Q: The target is a DUF3039 domain-containing protein from Saccharopolyspora: MDIDVVDGERQDVFWIVGMGLTQRHATTMRPGAVYAGQVVPALCGAQLKVPQPTPIGRDPRSKSITERCPDCAARIAEADYAETTWDF

The starting antibody Fv is: VH: QVQLVQSGAEVKKPGASVKVSCKASGYTFTDYYIHWVRQAPGQGLEWVGWIDPEDGVTFYAQKFRGRVTMTRDTSISTAYMELSRLRSDDTAVYYCARDLFQDVVSNSAFDPWGRGTLVTVSS VL: QAVLTQPPSVSGAPGQRVTISCTGSSHNINDTNYVHWYQQLPGTAPKLLIYEDNKRPSGVPDRFSGSKSGTSASLAITGLQAEDEADYYCQSPDNIPNGWVFGGGTQLTVL

Co-folded model of the target and the binder:
């Protein structure tokens, strides 16, 4: 954890691959705090459907999908987000 | 038997809109995405987008954003694709197809396909 | 140029083996992304022929097979028959841009 108090004011953003998608999009909705199949907004305006969690003992399919939506990235560059990659 | 039955051929002028229907039978309509794929005469296949019939969420290929709208009516197990501001290069057969894989990232295979709807755009 | 590159045409004699290549980049053909194949007989809709690189749907003869290596996939047809004369398309995800892509198609002629 960063010991600077100022860093605690940054909004979190999560890079996920939604159901039916082939690229990561950024959302401010924590994936662990929403249900599978719930629709959450991406920073670019896309609607993301949160996938089912990967069963224990298997690698998430999203793990090797590293490409990121350029529009989401541009939105992140406009503000000071704390970025996390989240896999399904 | 799983089946997708599409509406009949359309002839349109440039600038008009067209709405193609795709009626599903033989399976639970809301369990699978419906994709739309087009094929210009003598050309290959081009993906247009998908709709989740369960909740109406859509995702469109970048080329078609702003001109395509996909909808569905779950009471009659029917998906629709509407394409606006038609141009002559929109002349194609438009297919609907069921995505075999639900709840999966970065994997879609299409089975079955509808027989296609020819849309001709000419002045 | 198509994102996935296929030869425009291939031909073979009855009983022979032909292969159809499908070449992309790491953004569409890779260890995670599956390649699917479709057969389109003249005047008809495409039909799923091979899914998830190398699996056959029910009703597809075992003389059709698929493989994937690196950024390329291949469809093999053995024991070639006149009814195999069709167009063949590969399909994969595309991780940039976000979406789904088809190869340009290969016209198979049985001589």
């Amino acid at each position: 954890m960063d010991i600077d108090v100022v860093d605690g004011e940054r909004q979190d953003v999560f890079w996920i691959v939604g159901m039916g998608l082939t690229q990561r999009h950024a959302t401010t909705m924590r994936p662990g705090a929403v249900y599978a199949g719930q629709v959450v907004p991406a920073l670019c305006g896309a609607q993301l459907k949160v996938p089912q969690p990967t069963p224990i003992g298997r690698d998430p399919r999203s793990k090797s999908i590293t490409e990121r939506c350029p529009d989401c990235a541009a939105r992140i560059a406009e503000a000071d987000y704390a970025e996390t990659t989240w896999d399904f | 038997q799983v089946q997708l039955v599409q509406s009949g051929a359309e002839v349109k002028k440039p600038g008009a809109s067209v709405k193609v229907s795709c009626k599903a039978s033989g399976y639970t309509f809301t369990d699978y995405y419906i994709h739309w794929v087009r094929q210009a005469p003598g050309q290959g296949l081009e993906w247009v987008g998908w709709i989740d019939p369960e909740d109406g969420v859509t995702f469109y290929a970048q080329k078609f954003r702003g001109r395509v709208t996909m909808t569905r009516d779950t009471s009659i197990s029917t998906a629709y694709m509407e394409l606006s501001r038609l141009r002559s290069d929109d002349t194609a057969v438009y297919y609907c197809a069921r995505d075999l894989f639900q709840d999966v990232v970065s994997n879609s295979a299409f089975d079955p396909w509808g027989r296609g709807t020819l849309v001709t755009v000419s002045s | 140029q198509a994102v996935l590159t296929q030869p425009p045409s291939v031909s073979g004699a009855p009983g022979q083996r032909v292969t159809i290549s499908c070449t992309g980049s790491s953004h569409n053909i890779n260890d995670t992304n599956y390649v699917h194949w479709y057969q389109q007989l003249p005047g008809t809709a495409p039909k799923l022929l091979i899914y998830e690189d190398n699996k056959r749907p029910s009703g597809v003869p075992d003389r059709f097979s698929g493989s994937k290596s690196g950024t390329s996939a291949s469809l093999a047809i053995t024991g070639l028959q006149a009814e195999d004369e069709a167009d063949y398309y590969c399909q994969s995800p595309d991780n940039i841009p976000n979406g789904w892509v088809f190869g340009g198609g290969t016209q198979l002629t049985v001589l």

Where do they meet?

A: Mainly along the target's G20 to Q23 loop, with further contacts at V17, K49, E67 and the helical residues R61 and S64. All structures and outcomes here are computed predictions, not measurements. Antibody residues carry a VH or VL label, and numbering is sequential along each chain. Each design is compared with the parent sequence, the best so far, and its substitutions are kept only if it does better.

Q: What does VH D55->W + VL W100->S do? VH D55 forms a salt bridge with target K49, and VL W100 rests against target T22.

A: It is strongly disfavored by the calculation, and no reliable complex emerges. Losing either the charge pair or the broad aromatic surface could be responsible.

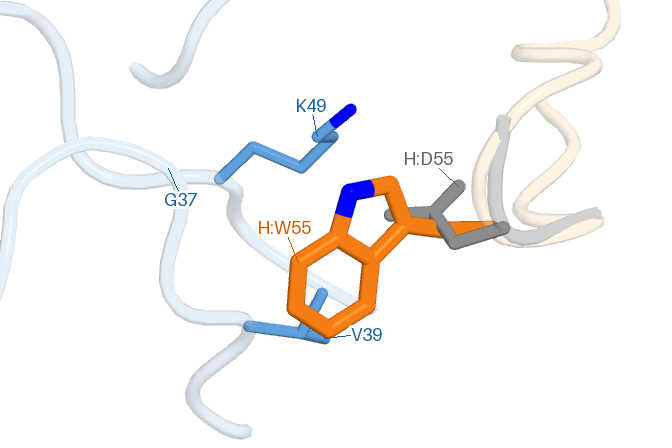
VH D55->W overlaid on the parent pose, with the old side chain gray, the new one orange, and target G37, V39 and K49 blue. The close-ups each come from a single predicted structure, whose polar contacts are dashed; the text follows the consensus of the predictions, so the two can differ.

Q: And VH Y33->W + VL N98->L? The tyrosine grazes target M19, G20 and K49, while the asparagine hydrogen-bonds to target T22 and touches Q23.

A: This design underperforms badly in silico. Its placement is uncertain, but leucine cannot make side-chain hydrogen bonds, and tryptophan may crowd the target loop.

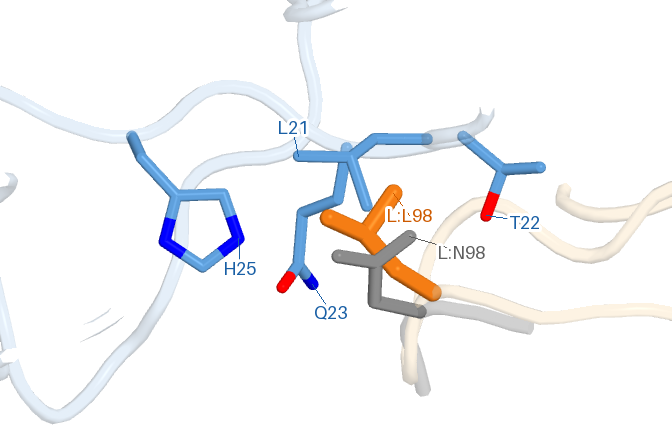
VL N98->L overlaid on the parent pose, near target L21, T22, Q23 and H25.

Q: VL Y34 lies against target R61, and VL W100 against target T22. What about VL Y34->D + VL W100->T?

A: The calculation disfavors it heavily and finds no dependable binding arrangement. Removing two aromatic rings may leave the antibody's loops poorly supported.

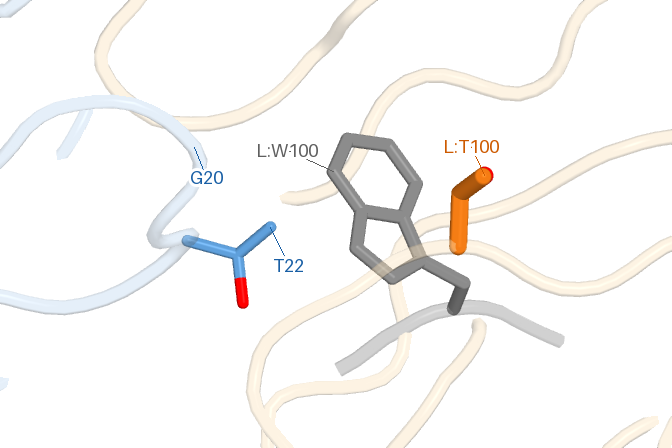
VL W100->T beside target G20 and T22.

Q: How does VL N98->D fare, given that asparagine's hydrogen bonds to target T22 and contact with Q23?

A: It outperforms the parent sequence by a wide margin in silico and is carried forward. Aspartate keeps those contacts and adds a hydrogen bond to target H25. A carboxylate of nearly the same shape probably fits equally well while accepting a hydrogen bond from histidine more readily.

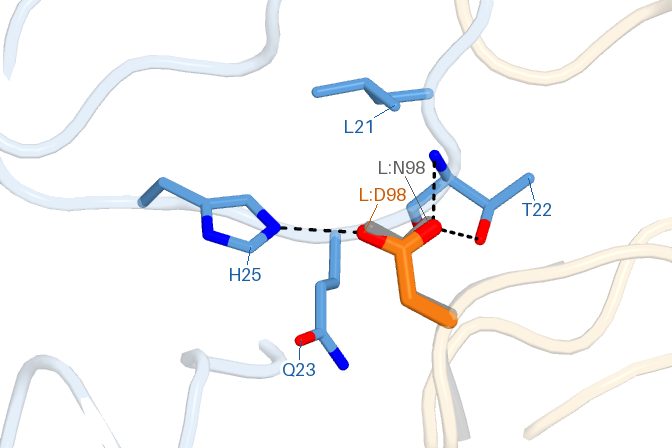
VL N98->D among target L21, T22, Q23 and H25.

Q: What about VH Y33->F + VL T32->D? The tyrosine only brushes the target. The threonine hydrogen-bonds to target S64 and, through its backbone, R61, and touches I65.

A: The pair is sharply disfavored by the calculation. Phenylalanine settles against target M19, while aspartate touches S64 but loses both hydrogen bonds. Their loss is a plausible cause, though the missing tyrosine hydroxyl could also matter.

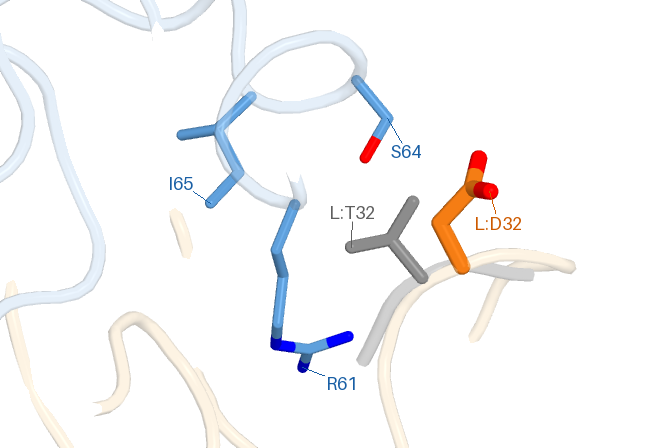
VL T32->D near target R61, S64 and I65.

Q: In CDR-H3, VH V105 touches target V17 and S62, and VH S106 touches target T22 and pairs backbones with L21. Both backbones hydrogen-bond to target R61. What comes of VH V105->I + VH S106->D?

A: It is favored by the calculation and becomes the parent sequence. Isoleucine adds packing with target P51 and R61, while aspartate forms a salt bridge with R61 and touches I65. The VH V104 backbone also bonds to target G20, although VL D98 loses its bonds to target T22. Fuller packing and charge pairing may both help, but their contributions cannot be separated.

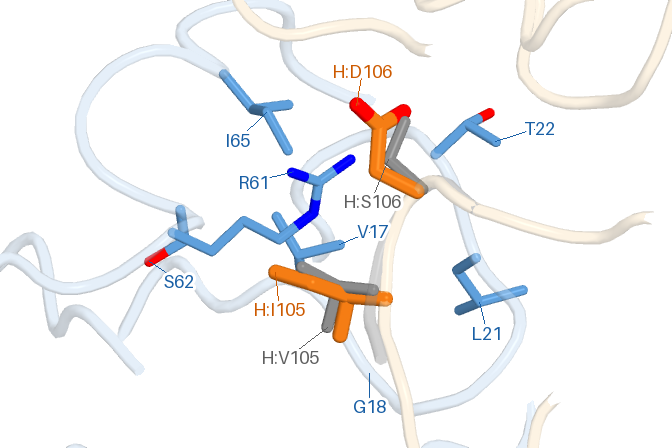
VH V105->I + VH S106->D with target V17, L21, R61, S62 and I65.

Q: VL N95 hydrogen-bonds to the target's T22 backbone, bonds to Q23 through its own backbone, and touches E67. How about VL N95->T?

A: In silico, it underperforms by a long way. The bond to target T22 disappears while the other two contacts remain, suggesting that threonine is too short to replace the amide.

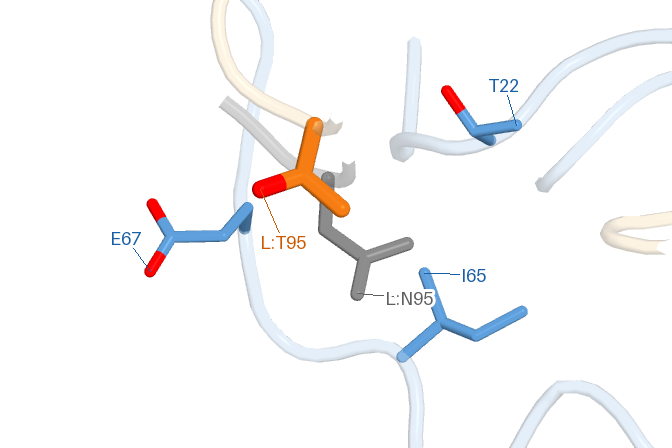
VL N95->T beside target T22, I65 and E67.

Q: And VH D103->S + VH I105->Y? The aspartate touches target M19, and the isoleucine sits among target V17, P51, R61 and S62.

A: The calculation strongly disfavors this design. Serine merely skims target G20. Tyrosine reaches target I65 but loses P51 and the backbone bond to R61, and VH D106 loses its backbone bonds to target L21 and R61. The ring may push CDR-H3 out of position, though serine could contribute.

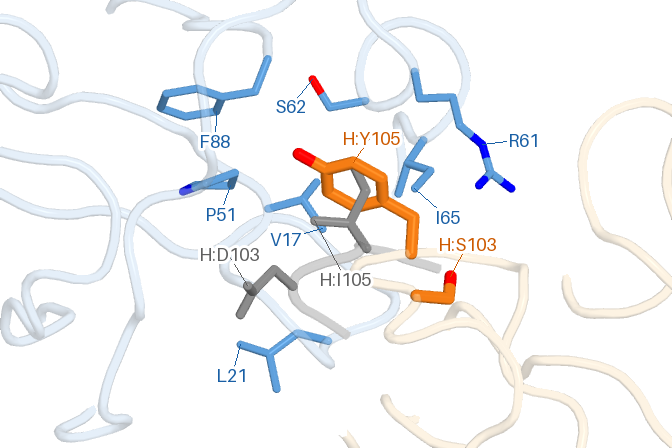
VH D103->S + VH I105->Y with target V17, L21, P51, R61, S62 and I65.

Q: What about VH F59->H + VH I105->F, changing that same isoleucine and a ring that contacts target L21?

A: It underperforms severely in silico. Histidine still touches target L21, and the new phenylalanine adds target I65 and F88. However, CDR-H3 loses its backbone pairing with target G20 and L21, so the extra packing may come at the expense of loop alignment.

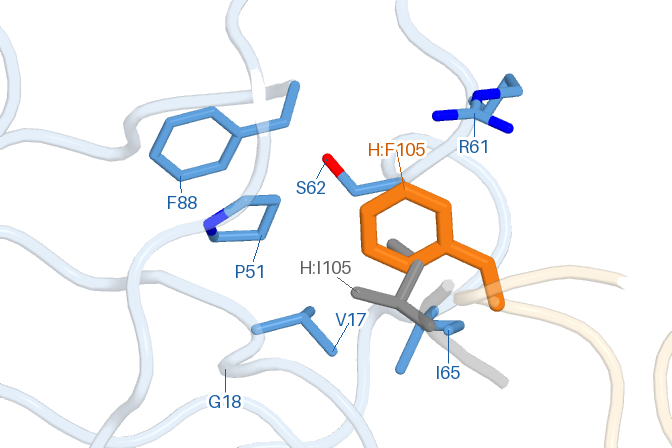
VH I105->F among target V17, P51, R61, S62, I65 and F88.

Q: VH W50 lies against target G20 and hydrogen-bonds to its backbone. How does VH W50->Y + VH I105->M do, again replacing the isoleucine by target V17?

A: It is heavily disfavored by the calculation, with no trustworthy pose to inspect. Tyrosine may not reproduce the indole's hydrogen-bond geometry, and flexible methionine may pack less firmly.

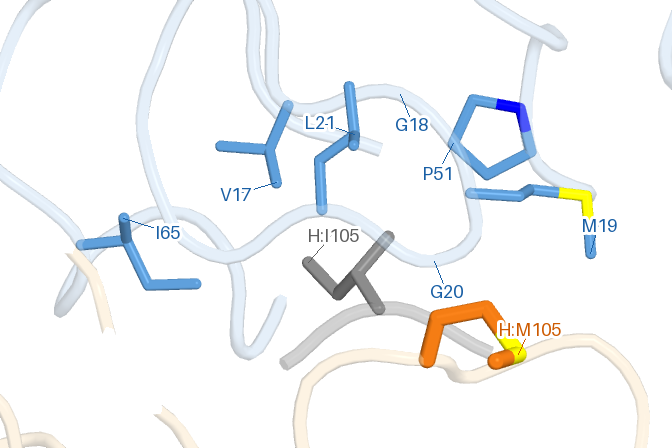
VH I105->M near target V17, G20, L21, P51 and I65.

Q: And VL D98->I + VL G99->F? The aspartate touches target Q23 and bonds to H25, while the glycine backbone bonds to target T22.

A: This pair greatly underperforms in silico, leaving the complex poorly defined. Isoleucine removes a polar partner for the histidine, and phenylalanine may not fit where the loop has a glycine.

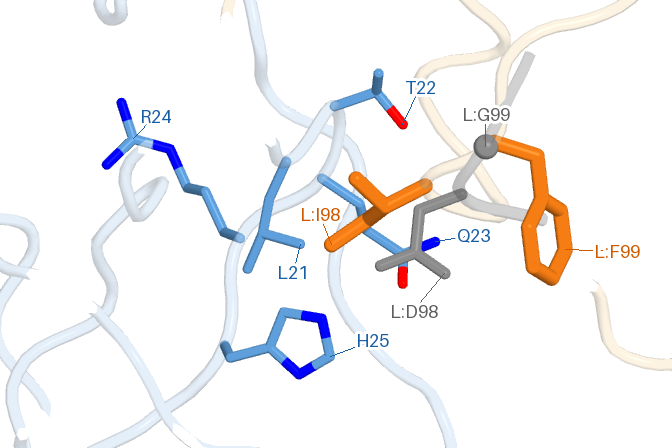
VL D98->I + VL G99->F overlaid on the parent pose, along target L21 to H25.

Q: What happens with VH W50->Q + VH V57->T? The tryptophan meets target G20, and the valine touches target V39 and Q47.

A: The calculation disfavors it by a large margin and cannot place the antibody confidently. Both substitutions reduce nonpolar surface, and glutamine may be a poor replacement for a flat ring lying against glycine.

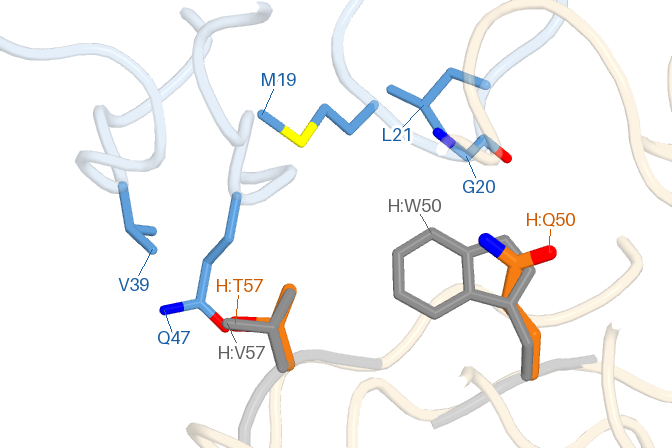
VH W50->Q + VH V57->T overlaid on the parent pose, near target G20, V39 and Q47.

Q: VL I96 touches target E67, and VL D98 contacts target Q23 and H25. What about VL I96->S + VL D98->E?

A: It outperforms the parent sequence in silico, so both substitutions are kept. Serine still touches target E67. Glutamate lies along target L21, T22, Q23 and H25, keeping the H25 hydrogen bond and adding bonds to the T22 and Q23 backbones. Its longer reach plausibly helps, as might a polar serine beside an acidic residue, but neither effect is isolated.

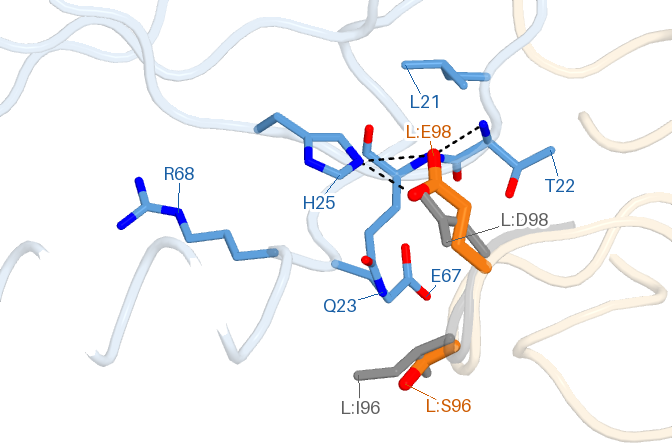
VL I96->S + VL D98->E with target L21, T22, Q23, H25 and E67.

Q: How about VL N95->S, at the asparagine contacting target T22, Q23 and E67?

A: It is disfavored by the calculation. Like threonine, serine loses the bond to the target's T22 backbone, probably for lack of reach. VH D106 also loses its salt bridge with target R61.

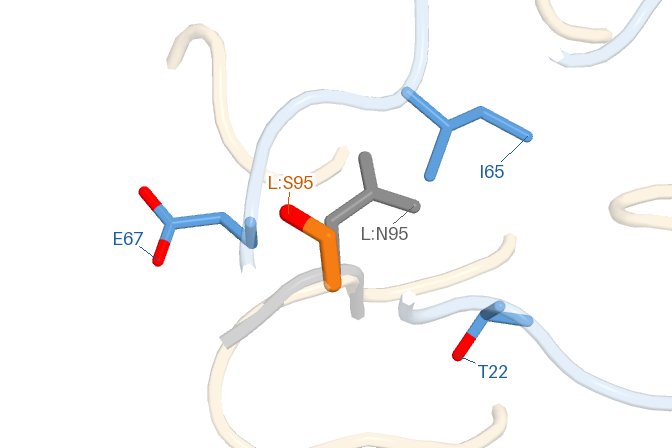
VL N95->S near target T22, I65 and E67.

Q: And VH V57->H + VL W100->H? The valine now touches target V39, Q47 and K49, and the tryptophan still meets target T22.

A: In silico, the design underperforms considerably. VH H57 bonds to the target's Q47 backbone but loses V39 and K49, while VL H100 hardly reaches target T22. The new hydrogen bond apparently cannot offset the lost packing.

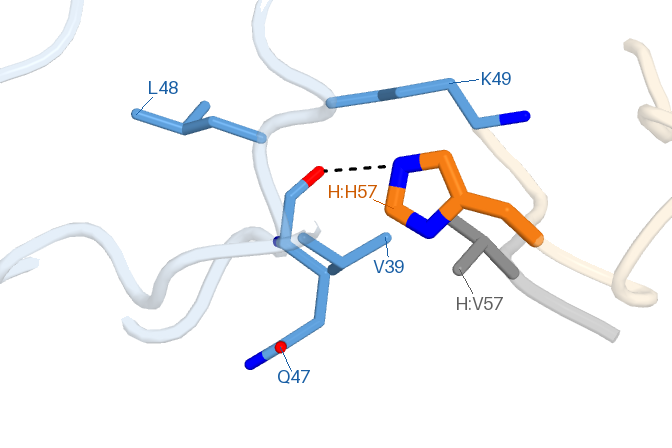
VH V57->H beside target V39, Q47, L48 and K49.

Q: What does VL N95->Y do in place of the amide bonded to target T22?

A: The calculation disfavors it. The ring lies against target T22, I65 and E67, but the T22 hydrogen bond is gone, as is the one from VL H27 to target E67. All three replacements lose that T22 bond, which suggests that the amide matters more than size.

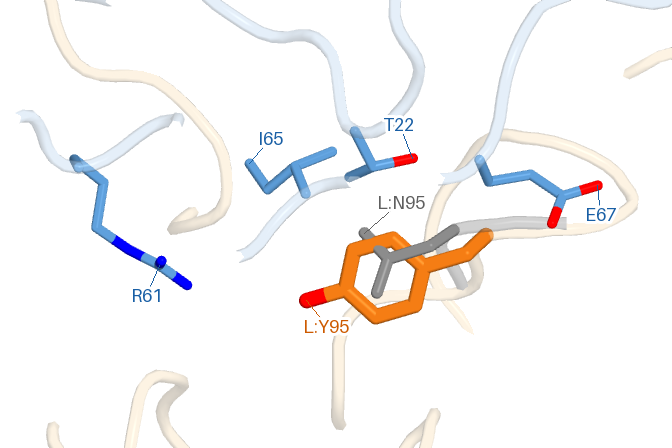
VL N95->Y among target T22, R61, I65 and E67.

Q: What about VL T32->K + VL P93->Q? The threonine bonds to target R61 and S64, and the proline touches target T22.

A: It underperforms steeply in silico. Glutamine keeps the T22 contact, but lysine loses both hydrogen bonds, and VH D106 no longer pairs with the target's L21 backbone. Salt bridges appear elsewhere, yet seem unable to compensate. Losing proline's rigidity may also hurt.

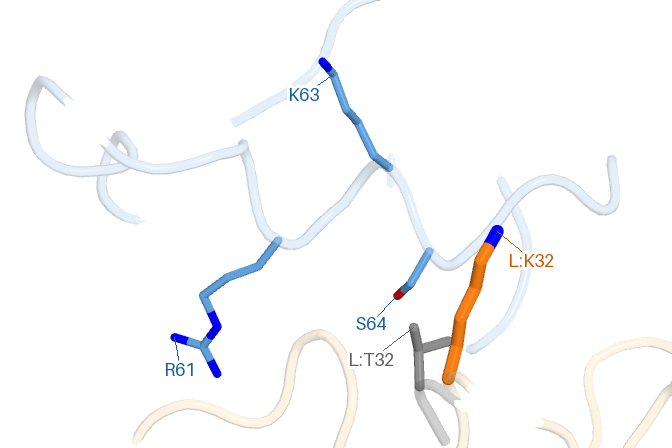
VL T32->K near target R61, K63 and S64.

Q: Which design comes out best overall?

A: The one carrying VH V105->I + VH S106->D + VL I96->S + VL N98->E. It far outperforms the start in silico, and its interface is confidently predicted, though real binding is unknown.

Its sequence is: VH: QVQLVQSGAEVKKPGASVKVSCKASGYTFTDYYIHWVRQAPGQGLEWVGWIDPEDGVTFYAQKFRGRVTMTRDTSISTAYMELSRLRSDDTAVYYCARDLFQDVIDNSAFDPWGRGTLVTVSS VL: QAVLTQPPSVSGAPGQRVTISCTGSSHNINDTNYVHWYQQLPGTAPKLLIYEDNKRPSGVPDRFSGSKSGTSASLAITGLQAEDEADYYCQSPDNSPEGWVFGGGTQLTVL

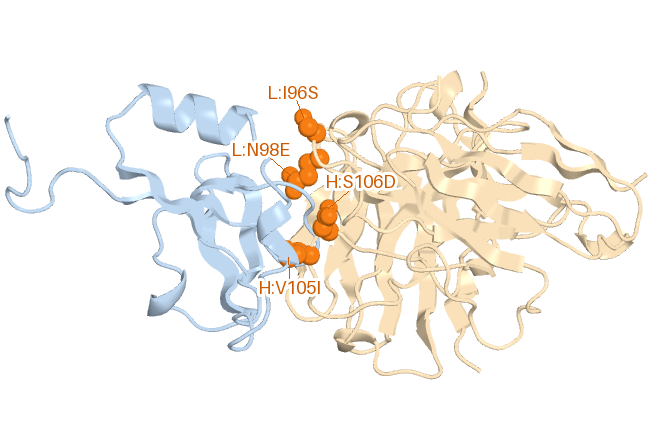
The whole final complex, with the target pale blue, the antibody pale orange, and side chains that differ from the start as orange spheres.

Q: So what does this target want from a binder?

A: The predictions favor hydrogen bonds to the backbone of its M19 to Q23 loop, made by tryptophan at VH 50, asparagine at VL 95 and the CDR-H3 backbone. VL 98 suits an acidic side chain that also reaches target H25. Around that core, they favor aspartates at VH 52 and 55 facing target K49, aspartate at VH 106 facing target R61, isoleucine at VH 105, threonine at VL 32 and tryptophan at VL 100.

They argue against aromatic bulk at VH 105, nonpolar residues at VL 98, charges at VL 32 and smaller replacements for either tryptophan. Only VL 95 and 98 are examined by single substitutions, so the other preferences are less certain. Overall, added packing appears useful only when the hydrogen bonds along the target loop largely survive.